# Sequence Changes in a Minibinder Against a Rap1a Immunity Protein Domain-Containing Protein

The target is a Rap1a immunity protein domain-containing protein from *Microvirga ossetica*; the sequence shown may be one domain of it.

Target sequence: MMFRTFVLAACVFAASAAPSQAEMTAREFLTQHSNSQNGRAFLAGLSVAYGWIGASGNTKIFCPPESISITIDQNIELIKRYLATAPDPDKDDPLGLILLVGLRSAFPCKK

Starting minibinder sequence: QLFEEEFYKELDENPEAVIAGFLAYAQKDGDDAKLLADLAKKKENASEEEVKKIVEKMKKILLKMFKKAKKAAKQ

All structures and outcomes below are computed by a structure prediction model, and none has been tested in an experiment.

## Phe22→Leu + Asp29→Asn

Against the baseline, which is the starting design here and the best design so far in each later comparison, the Phe22→Leu + Asp29→Asn mutant is predicted to be strongly deleterious. In the baseline, Phe22 on binder helix 2 packs against the target's Gly45, Val48 and Ala49, while Asp29, in the loop that follows, only grazes target Trp52. The model finds no reliable placement for the mutant, so its new contacts cannot be read. Leucine is smaller than phenylalanine and may fill this nonpolar patch less well, but the two changes are not separated. The baseline stays as it was.

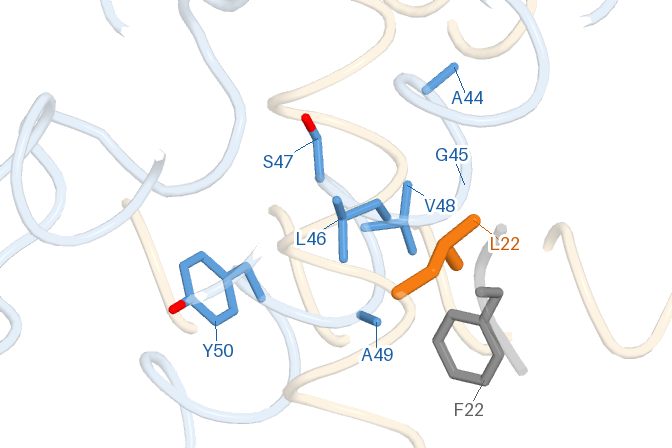
Close-up of Phe22→Leu, with the mutant laid onto the earlier design's pose (old side chain gray, new one orange, target residues blue), showing target residues Gly45, Val48 and Ala49 among others. These views use one predicted model apiece and draw its polar contacts as dashes; some don't hold up in repeat predictions, and the text doesn't count them.

## Phe3→Asp + Asn14→His

The Phe3→Asp + Asn14→His mutant is a better predicted binder than the baseline, and both changes are carried forward. Phe3, in the N-terminal loop, packs against the target's Val48, Ser69, Ile70 and Thr71. Asp3 instead hydrogen-bonds to target Ser69, pairs backbone to backbone with Ile70 and still packs on Thr71. In the loop before helix 2, Asn14 gives up a hydrogen bond to target Asn38, and His14 packs on Gln37 and Ala41. Binder Leu2 also gains contact with target Ser47. A polar side chain plausibly suits the Ser69 and Thr71 edge, though the gain belongs to the pair.

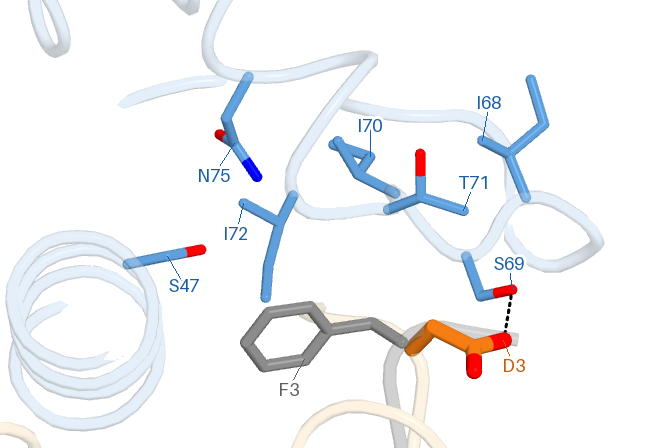
Close-up of Phe3→Asp, with target residues Ser69, Ile70 and Thr71 among those drawn.

## Gly21→Ser + Ala26→Asn

The Gly21→Ser + Ala26→Asn mutant is a much poorer predicted binder than the baseline. Gly21 and Ala26 both lie on helix 2, where Gly21 lightly touches the target's Phe42, Gly45 and Leu46, and Ala26 skims Ala49. The Ser21 side chain hydrogen-bonds to the backbone of target Phe42 and Leu46 and packs on all three neighbors, while Asn26 keeps no steady contact. Elsewhere, binder Ala17 loses target Asn38 and Ala20 loses Phe42. Added bulk at the closely approached Gly21 may disturb the helix, at a cost the new hydrogen bonds do not repay. Neither change is kept.

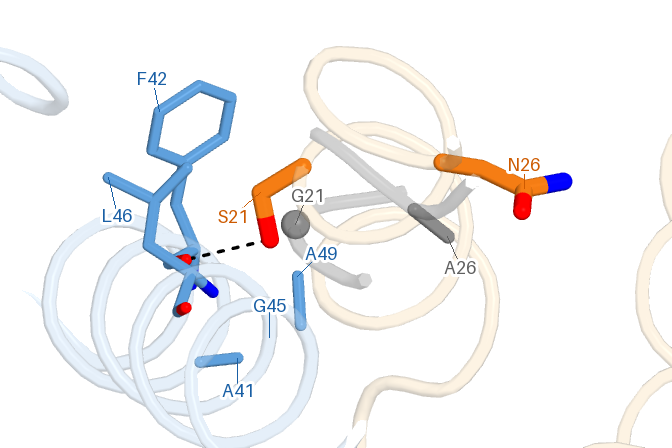
Close-up of Gly21→Ser and Ala26→Asn, with target residues Phe42, Gly45, Leu46 and Ala49 among those drawn.

## Ala17→Gly + Gly21→His + Phe66→Trp

The mutant carrying Ala17→Gly, Gly21→His and Phe66→Trp is predicted to be strongly deleterious. Before the changes, Ala17 on helix 2 packs on the target's Asn38 and Ala41, Gly21 makes only light contact with Phe42, Gly45 and Leu46, and Phe66 on helix 4 packs on Val48. The prediction does not settle on a way for the mutant to dock. Histidine is far larger than glycine and may not fit at position 21, but three simultaneous changes leave the cause open. The baseline is retained.

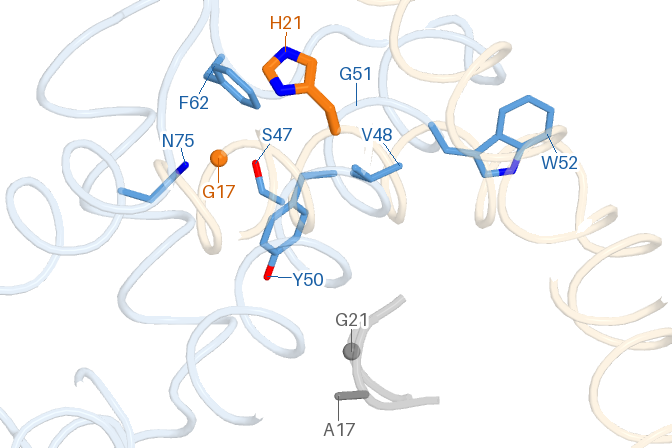
Close-up of Ala17→Gly and Gly21→His, with the mutant laid onto the earlier design's pose and target residues Val48, Tyr50, Gly51 and Trp52 among those drawn.

## Glu6→Asn + Ala69→Met

Changing Glu6→Asn and Ala69→Met gives a poorer predicted binder. Glu6, on helix 1, packs on target Thr71 and Ile72, and its side chain hydrogen-bonds to the backbone of Ile72; Asn6 merely brushes Ala44 and Ile72. On helix 4, Ala69 touches only target Trp52, whereas Met69 spreads over Val48, Gly51, Trp52 and Ala55. Binder Leu2 meanwhile loses its contacts with target Ala44, Ser47 and Val48. Asparagine is shorter than glutamate, which may explain the lost hydrogen bond, but not necessarily the whole result. Both changes are dropped.

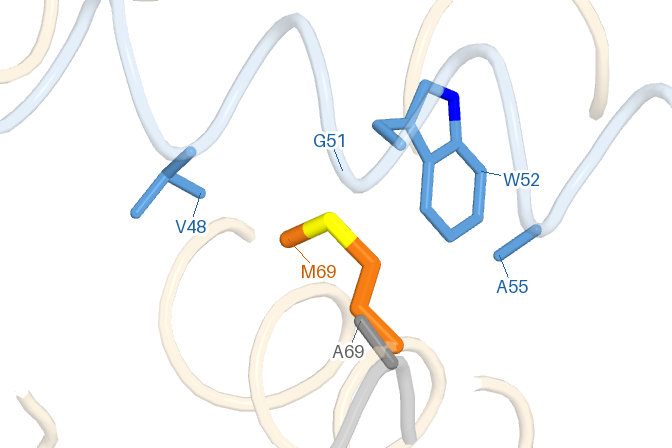
Close-up of Ala69→Met, with target residues Val48, Gly51, Trp52 and Ala55 drawn.

## Val18→Trp

Val18→Trp, a single change, is predicted to be strongly deleterious. Val18 sits on helix 2 and packs on target Ala41. With tryptophan there, no dependable arrangement of the two proteins emerges, so the loss can be assigned to this position but not traced through contacts. The likeliest reason is size: tryptophan is much bulkier than valine, and the helix may have no room for it beside the target. Val18 remains in the baseline.

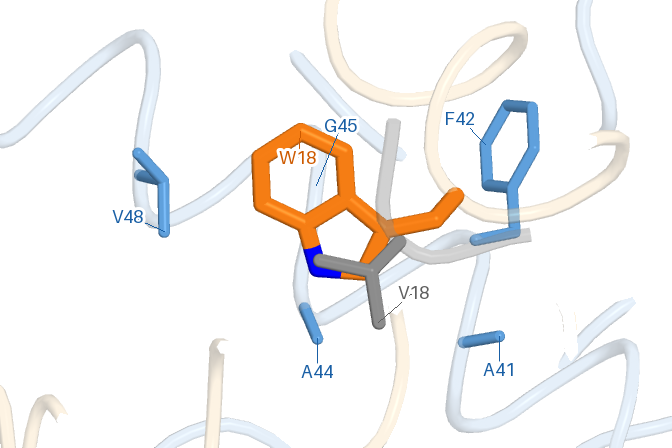
Close-up of Val18→Trp, with target residues Ala41, Phe42, Ala44, Gly45 and Val48 drawn.

## Glu6→Gln + Met65→Tyr + Ala69→Glu

The Glu6→Gln + Met65→Tyr + Ala69→Glu mutant is a poorer predicted binder than the baseline. Gln6 reproduces the contacts of Glu6, packing on the target's Thr71 and Ile72 with a side-chain hydrogen bond to the Ile72 backbone. On helix 4, Tyr65 stays against target Trp52 as Met65 does, and Glu69 adds side-chain hydrogen bonds to the backbone of Gly51 and Trp52 while packing on both. The one listed loss is between binder Phe22 and target Trp52. These contacts do not explain the decline, and the three changes are set aside together.

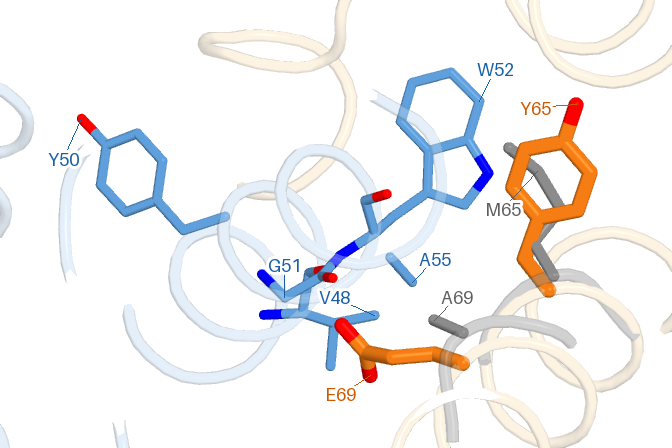
Close-up of Met65→Tyr and Ala69→Glu, with target residues Val48, Tyr50, Gly51, Trp52 and Ala55 drawn.

## Val18→Tyr + Tyr25→Leu

With Val18→Tyr and Tyr25→Leu together, the mutant is a far poorer predicted binder. Tyr18 reaches well beyond Val18's contact with target Ala41, adding Ala44, Gly45 and Val48. Further along helix 2, Leu25 keeps target Leu46 and Tyr50 and gains Ala49, but gives up Glu23 and Gly96. Binder Phe7 picks up target Ala44, Ser47 and Ile72, while Leu2 loses Ala44, Asp3 loses its hydrogen bond to Ser69 and Ala17 loses Ala41. Bulk at position 18 may shift its neighbors, as the large side chain of tryptophan might also do. The baseline does not change.

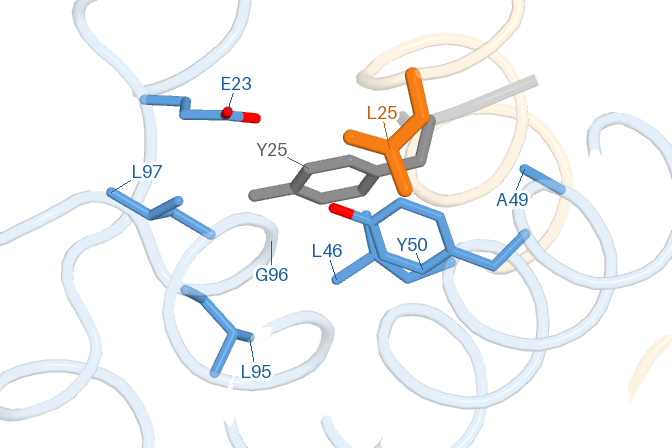
Close-up of Tyr25→Leu, with target residues Glu23, Leu46, Ala49, Tyr50 and Gly96 among those drawn.

## Glu10→Asn + Gly21→Asn + Gln27→Leu

The triple mutant Glu10→Asn + Gly21→Asn + Gln27→Leu is predicted to be strongly deleterious. Glu10 on helix 1 packs on the target's Ala41, Ala44 and Ile72; Gly21 lies close to Phe42, Gly45 and Leu46; and Gln27, in the loop after helix 2, packs on Ile53. No trustworthy pose is available to show what replaces these contacts. Asparagine's shorter side chain may reach less of the target than Glu10 does, but nothing here isolates that effect. All three original residues stay.

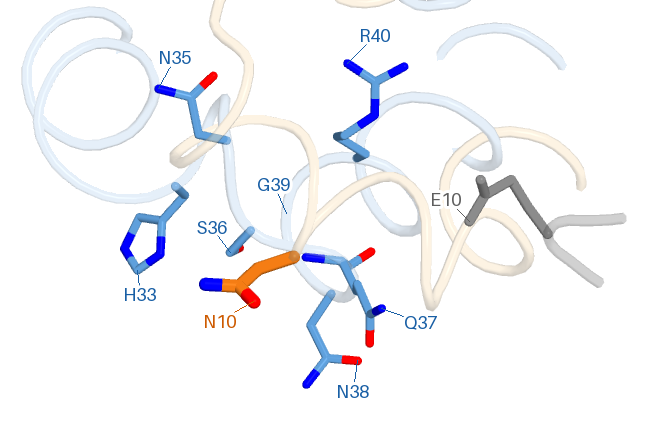
Close-up of Glu10→Asn, with the mutant laid onto the earlier design's pose and target residues Gln37, Asn38 and Arg40 among those drawn.

## Asp29→His

Asp29→His alone is predicted to be beneficial, and His29 joins the baseline. Asp29, in the loop after helix 2, scarcely meets the target's Trp52 and Ser56. At His29, the binder backbone hydrogen-bonds to target Trp52 and the residue packs on Ile53. Nearby, Phe22 gains a backbone-to-backbone hydrogen bond with target Gly45, and Ala26 now packs on Ala49 and Ile53; binder Gln27 loses Ile53 and Ala72 loses Ala55. Histidine's larger, aromatic side chain probably offers Ile53 a better surface than aspartate's short, charged one.

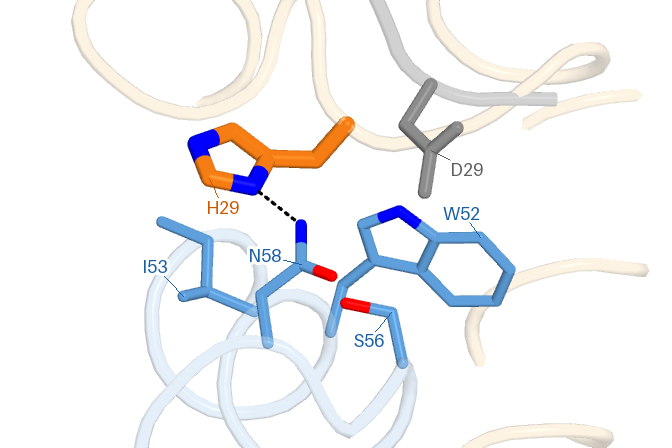
Close-up of Asp29→His, with target residues Trp52, Ile53, Ser56 and Asn58 drawn.

## Val18→Tyr + His29→Asp

The Val18→Tyr + His29→Asp mutant is a far poorer predicted binder than the baseline. Tyr18 again packs on the target's Ala41, Ala44, Gly45 and Val48, and Asp29 loses the steady contacts with Trp52 and Ile53. Binder Phe7 gains target Ala44, Ser47 and Thr71, but Leu2 loses Ala44 and Ile72, and Glu10 loses Ala41. Restoring Asp29 by itself would only recreate the previous baseline, which ranks plainly lower, so the larger drop suggests that tyrosine's bulk at position 18 also costs something. Val18 and His29 both stay.

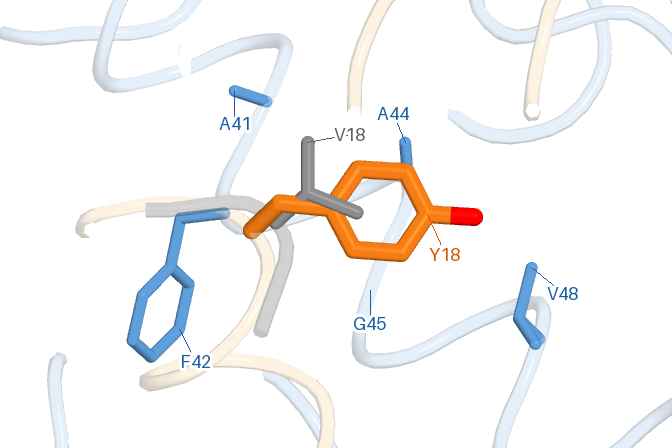
Close-up of Val18→Tyr, with target residues Ala41, Phe42, Ala44, Gly45 and Val48 drawn.

## Phe22→Thr + Tyr25→Glu

Replacing Phe22→Thr and Tyr25→Glu on helix 2 is predicted to be strongly deleterious. Thr22 keeps the backbone pairing with target Gly45 and adds a side-chain hydrogen bond to the Gly45 backbone, but loses Val48 and Trp52. Glu25 holds target Leu46 and Tyr50 while losing Glu23, including a hydrogen bond, and Gly96. Some contacts appear elsewhere, such as binder His14 with target Asn38, and others vanish, such as Leu2 with Ser47 and Val48. Threonine's small, polar side chain probably covers the nonpolar surface less well than phenylalanine. The baseline keeps both aromatic residues.

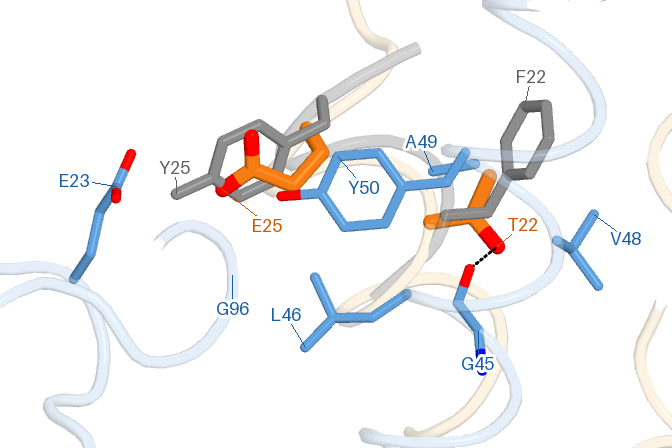
Close-up of Phe22→Thr and Tyr25→Glu, with target residues Glu23, Gly45, Leu46, Val48 and Tyr50 among those drawn.

## His14→Arg + Ala73→Ile

The His14→Arg + Ala73→Ile mutant is a poorer predicted binder. Arg14 still packs on the target's Gln37 and Ala41, and its side chain adds a hydrogen bond to the Gln37 backbone. Ala73, on helix 4, barely meets target Glu66, and Ile73 makes an equally faint contact with Gly51 instead. Nothing in these contacts accounts for the loss, and the pair cannot be untangled. His14 and Ala73 are kept.

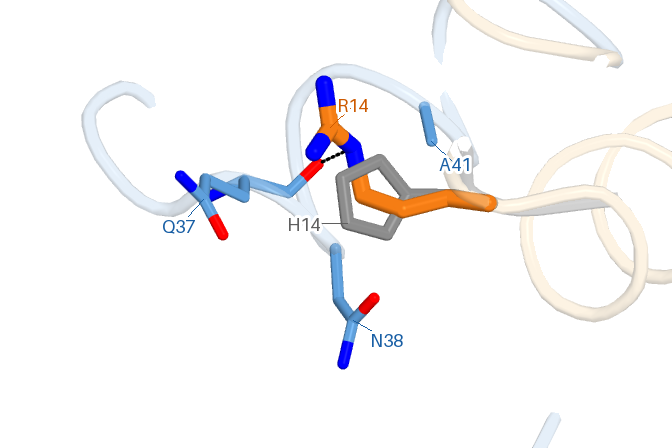
Close-up of His14→Arg, with target residues Gln37, Asn38 and Ala41 drawn.

## Met65→Tyr + Ala72→Leu

Met65→Tyr and Ala72→Leu together make a much poorer predicted binder. Both positions are on helix 4: Met65 packs on target Trp52, and Ala72 just reaches Ala55. The mutant's position on the target is left unresolved, so neither new side chain can be followed. Leucine's extra bulk may crowd the spot where Ala72 sits, though Tyr65 could equally be responsible. The baseline carries on without them.

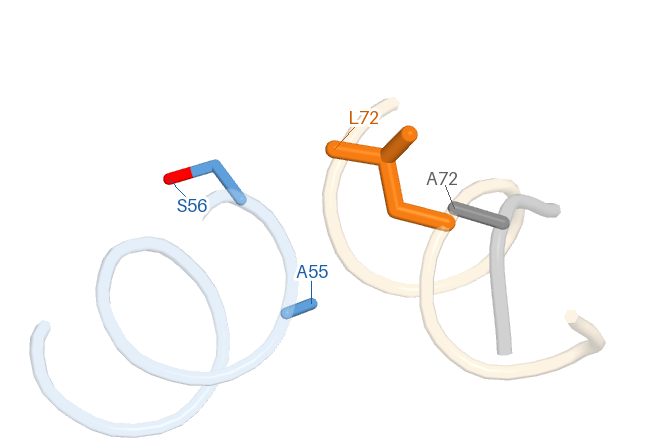
Close-up of Ala72→Leu, with target residues Ala55 and Ser56 drawn.

## Ala26→Asp + Met65→Arg + Ala72→Val

The Ala26→Asp + Met65→Arg + Ala72→Val mutant is predicted to be strongly deleterious. Ala26 on helix 2 packs on the target's Ala49 and Ile53, Met65 on helix 4 packs on Trp52, and Ala72 lightly touches Ala55. Once more the model cannot place the mutant with confidence. A charged aspartate is poorly matched to the nonpolar side chains of Ala49 and Ile53, which may contribute, but the shares of the three changes are unknown. None is adopted.

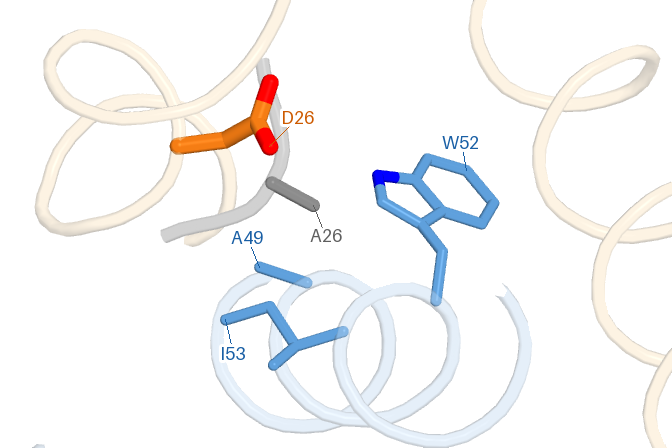
Close-up of Ala26→Asp, with target residues Ala49, Trp52 and Ile53 drawn.

## Tyr25→Leu

Tyr25→Leu on its own is predicted to be neutral. Tyr25 hydrogen-bonds to target Glu23 and packs on Glu23, Leu46, Tyr50 and Gly96. Leu25 abandons Glu23 and Gly96, keeps Leu46 and Tyr50, and adds Ala49. Nonpolar contact with Ala49 may offset the lost hydrogen bond. With no gain to justify the switch, Tyr25 stays in the baseline.

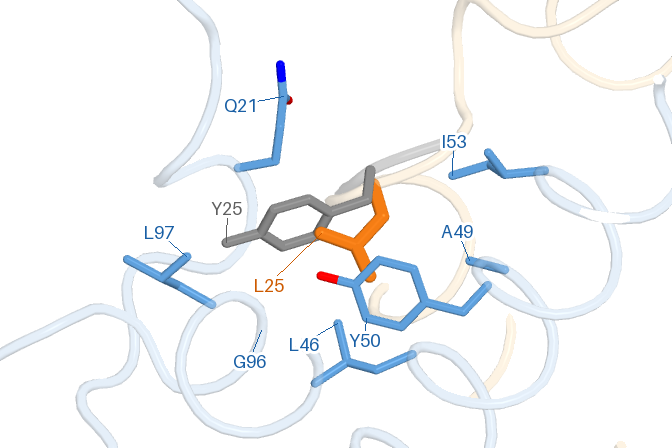
Close-up of Tyr25→Leu, with target residues Leu46, Ala49, Tyr50, Ile53 and Gly96 among those drawn.

## Tyr25→Gln + Leu62→Phe + Lys68→Leu

The Tyr25→Gln + Leu62→Phe + Lys68→Leu mutant is a far poorer predicted binder. Tyr25 makes the Glu23, Leu46, Tyr50 and Gly96 contacts described above, Leu62 on helix 4 grazes target Val48, and Lys68 on the same helix packs on Trp52. What the new residues do is unclear, because the predicted docking is unreliable. Polar glutamine may suit the nonpolar surroundings of position 25 less well than leucine does, but the other two changes could matter as much. The baseline is untouched.

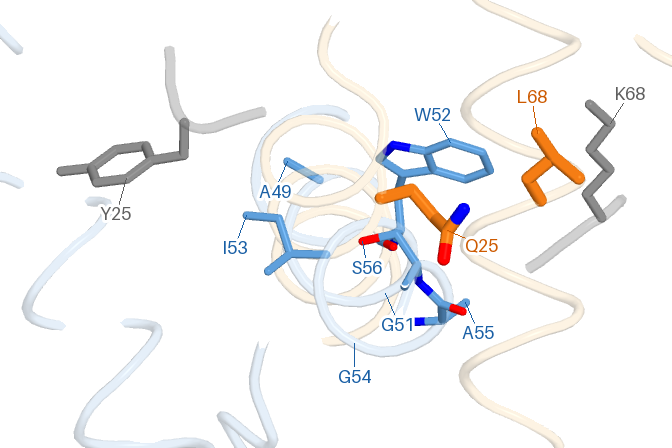
Close-up of Tyr25→Gln and Lys68→Leu, with the mutant laid onto the earlier design's pose and target residues Ala49, Gly51, Trp52 and Ile53 among those drawn.

## Leu2→Glu + Phe7→Tyr + Lys68→Leu

Leu2→Glu, Phe7→Tyr and Lys68→Leu in combination are predicted to be strongly deleterious. Leu2, in the N-terminal loop, packs on the target's Ala44, Ser47, Val48 and Ile72; Phe7 on helix 1 packs on Val48; and Lys68 on helix 4 packs on Trp52. The mutant yields no pose firm enough to compare. Putting a negative charge at position 2, among mostly nonpolar target residues, is a plausible part of the problem, though not an isolated one. All three changes are left out.

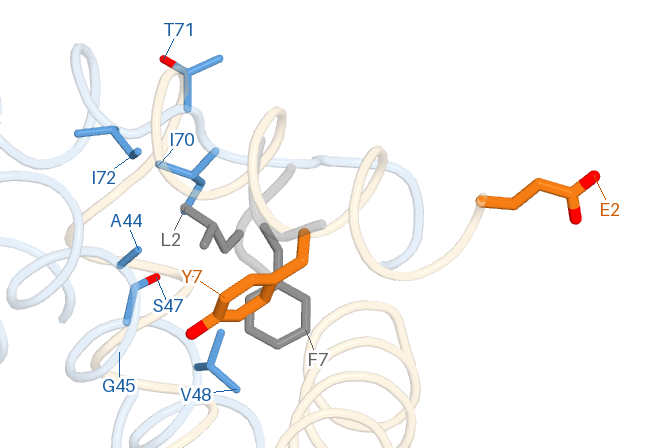
Close-up of Leu2→Glu and Phe7→Tyr, with the mutant laid onto the earlier design's pose and target residues Ala44, Ser47, Val48 and Ile72 among those drawn.

## Gln1→Met + Ala24→Leu + Tyr25→Ile

The Gln1→Met + Ala24→Leu + Tyr25→Ile mutant is a better predicted binder than the baseline, and all three changes are accepted. Met1 keeps the N-terminal loop's backbone pairing with target Ile70, adds another with Ile68 and packs on Gly51. On helix 2, Leu24 packs on target Glu23 and Phe42, where Ala24 only skims Leu46. Ile25 packs on Leu46, Ala49 and Tyr50, the same set as Leu25, without Tyr25's hydrogen bond to Glu23. Binder Phe22 loses its backbone pairing with Gly45. Larger nonpolar side chains probably cover more of the surface here, but the credit is shared.

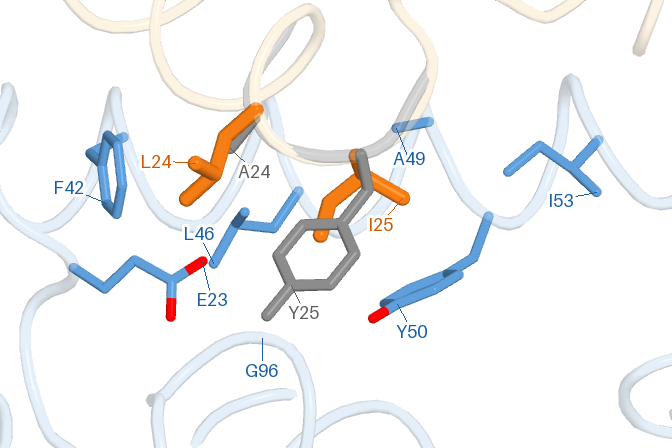
Close-up of Ala24→Leu and Tyr25→Ile, with the old binder laid onto the new pose and target residues Glu23, Phe42, Leu46, Ala49 and Tyr50 among those drawn.

## Final Design

This last mutant is the overall best. It combines Gln1→Met, Phe3→Asp, Asn14→His, Ala24→Leu, Tyr25→Ile and Asp29→His, and is a far better predicted binder than the starting design, with a confidently predicted interface.

Final minibinder sequence: MLDEEEFYKELDEHPEAVIAGFLLIAQKHGDDAKLLADLAKKKENASEEEVKKIVEKMKKILLKMFKKAKKAAKQ

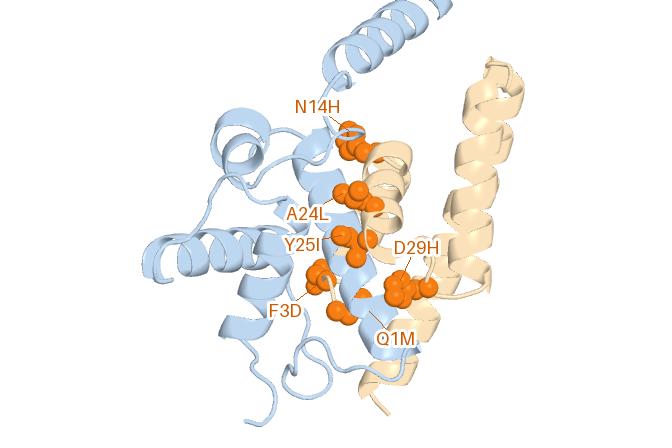
The whole final complex, with the target in pale blue, the binder in pale orange and the side chains that differ from the start as orange spheres.

## What This Target Wants From a Binder

The predictions favor a helix 2 that lies close to the target's Ala41 to Ile53 stretch. Position 18 calls for a modest aliphatic residue such as valine: tryptophan fails alone, and tyrosine appears only in much poorer mutants despite touching more of the target. Position 21 seems to need glycine, since serine, histidine and asparagine all accompany large losses, though never alone. Phenylalanine is favored at 22 over leucine or threonine, and alanine at 26 over asparagine or aspartate, with the same reservation.

Position 25 accepts nonpolar side chains. Leucine alone matches tyrosine, and isoleucine belongs to a successful combination, whereas glutamate and glutamine occur only in losing ones. Leucine at 24 is promising but was not tested separately.

In the N-terminal loop, the favored pattern is methionine at 1, leucine at 2 to meet the nonpolar patch around target Val48, and aspartate at 3 to meet Ser69. Glutamate at 6 is the safer choice on helix 1. Histidine at 14 comes with a gain, while arginine there comes with a loss. Histidine at 29 has the clearest support of any replacement, because it improves the prediction alone.

On helix 4, Met65, Phe66, Lys68, Ala69 and Ala72 are best left in place: every mutant altering them ranks lower, although other changes were always present. The main things to avoid are bulk at position 18 and, less certainly, charged or polar groups facing target Ala49 and Ile53. Extra contacts or hydrogen bonds are not a reliable guide by themselves, since several mutants that gain them are still poorer predicted binders.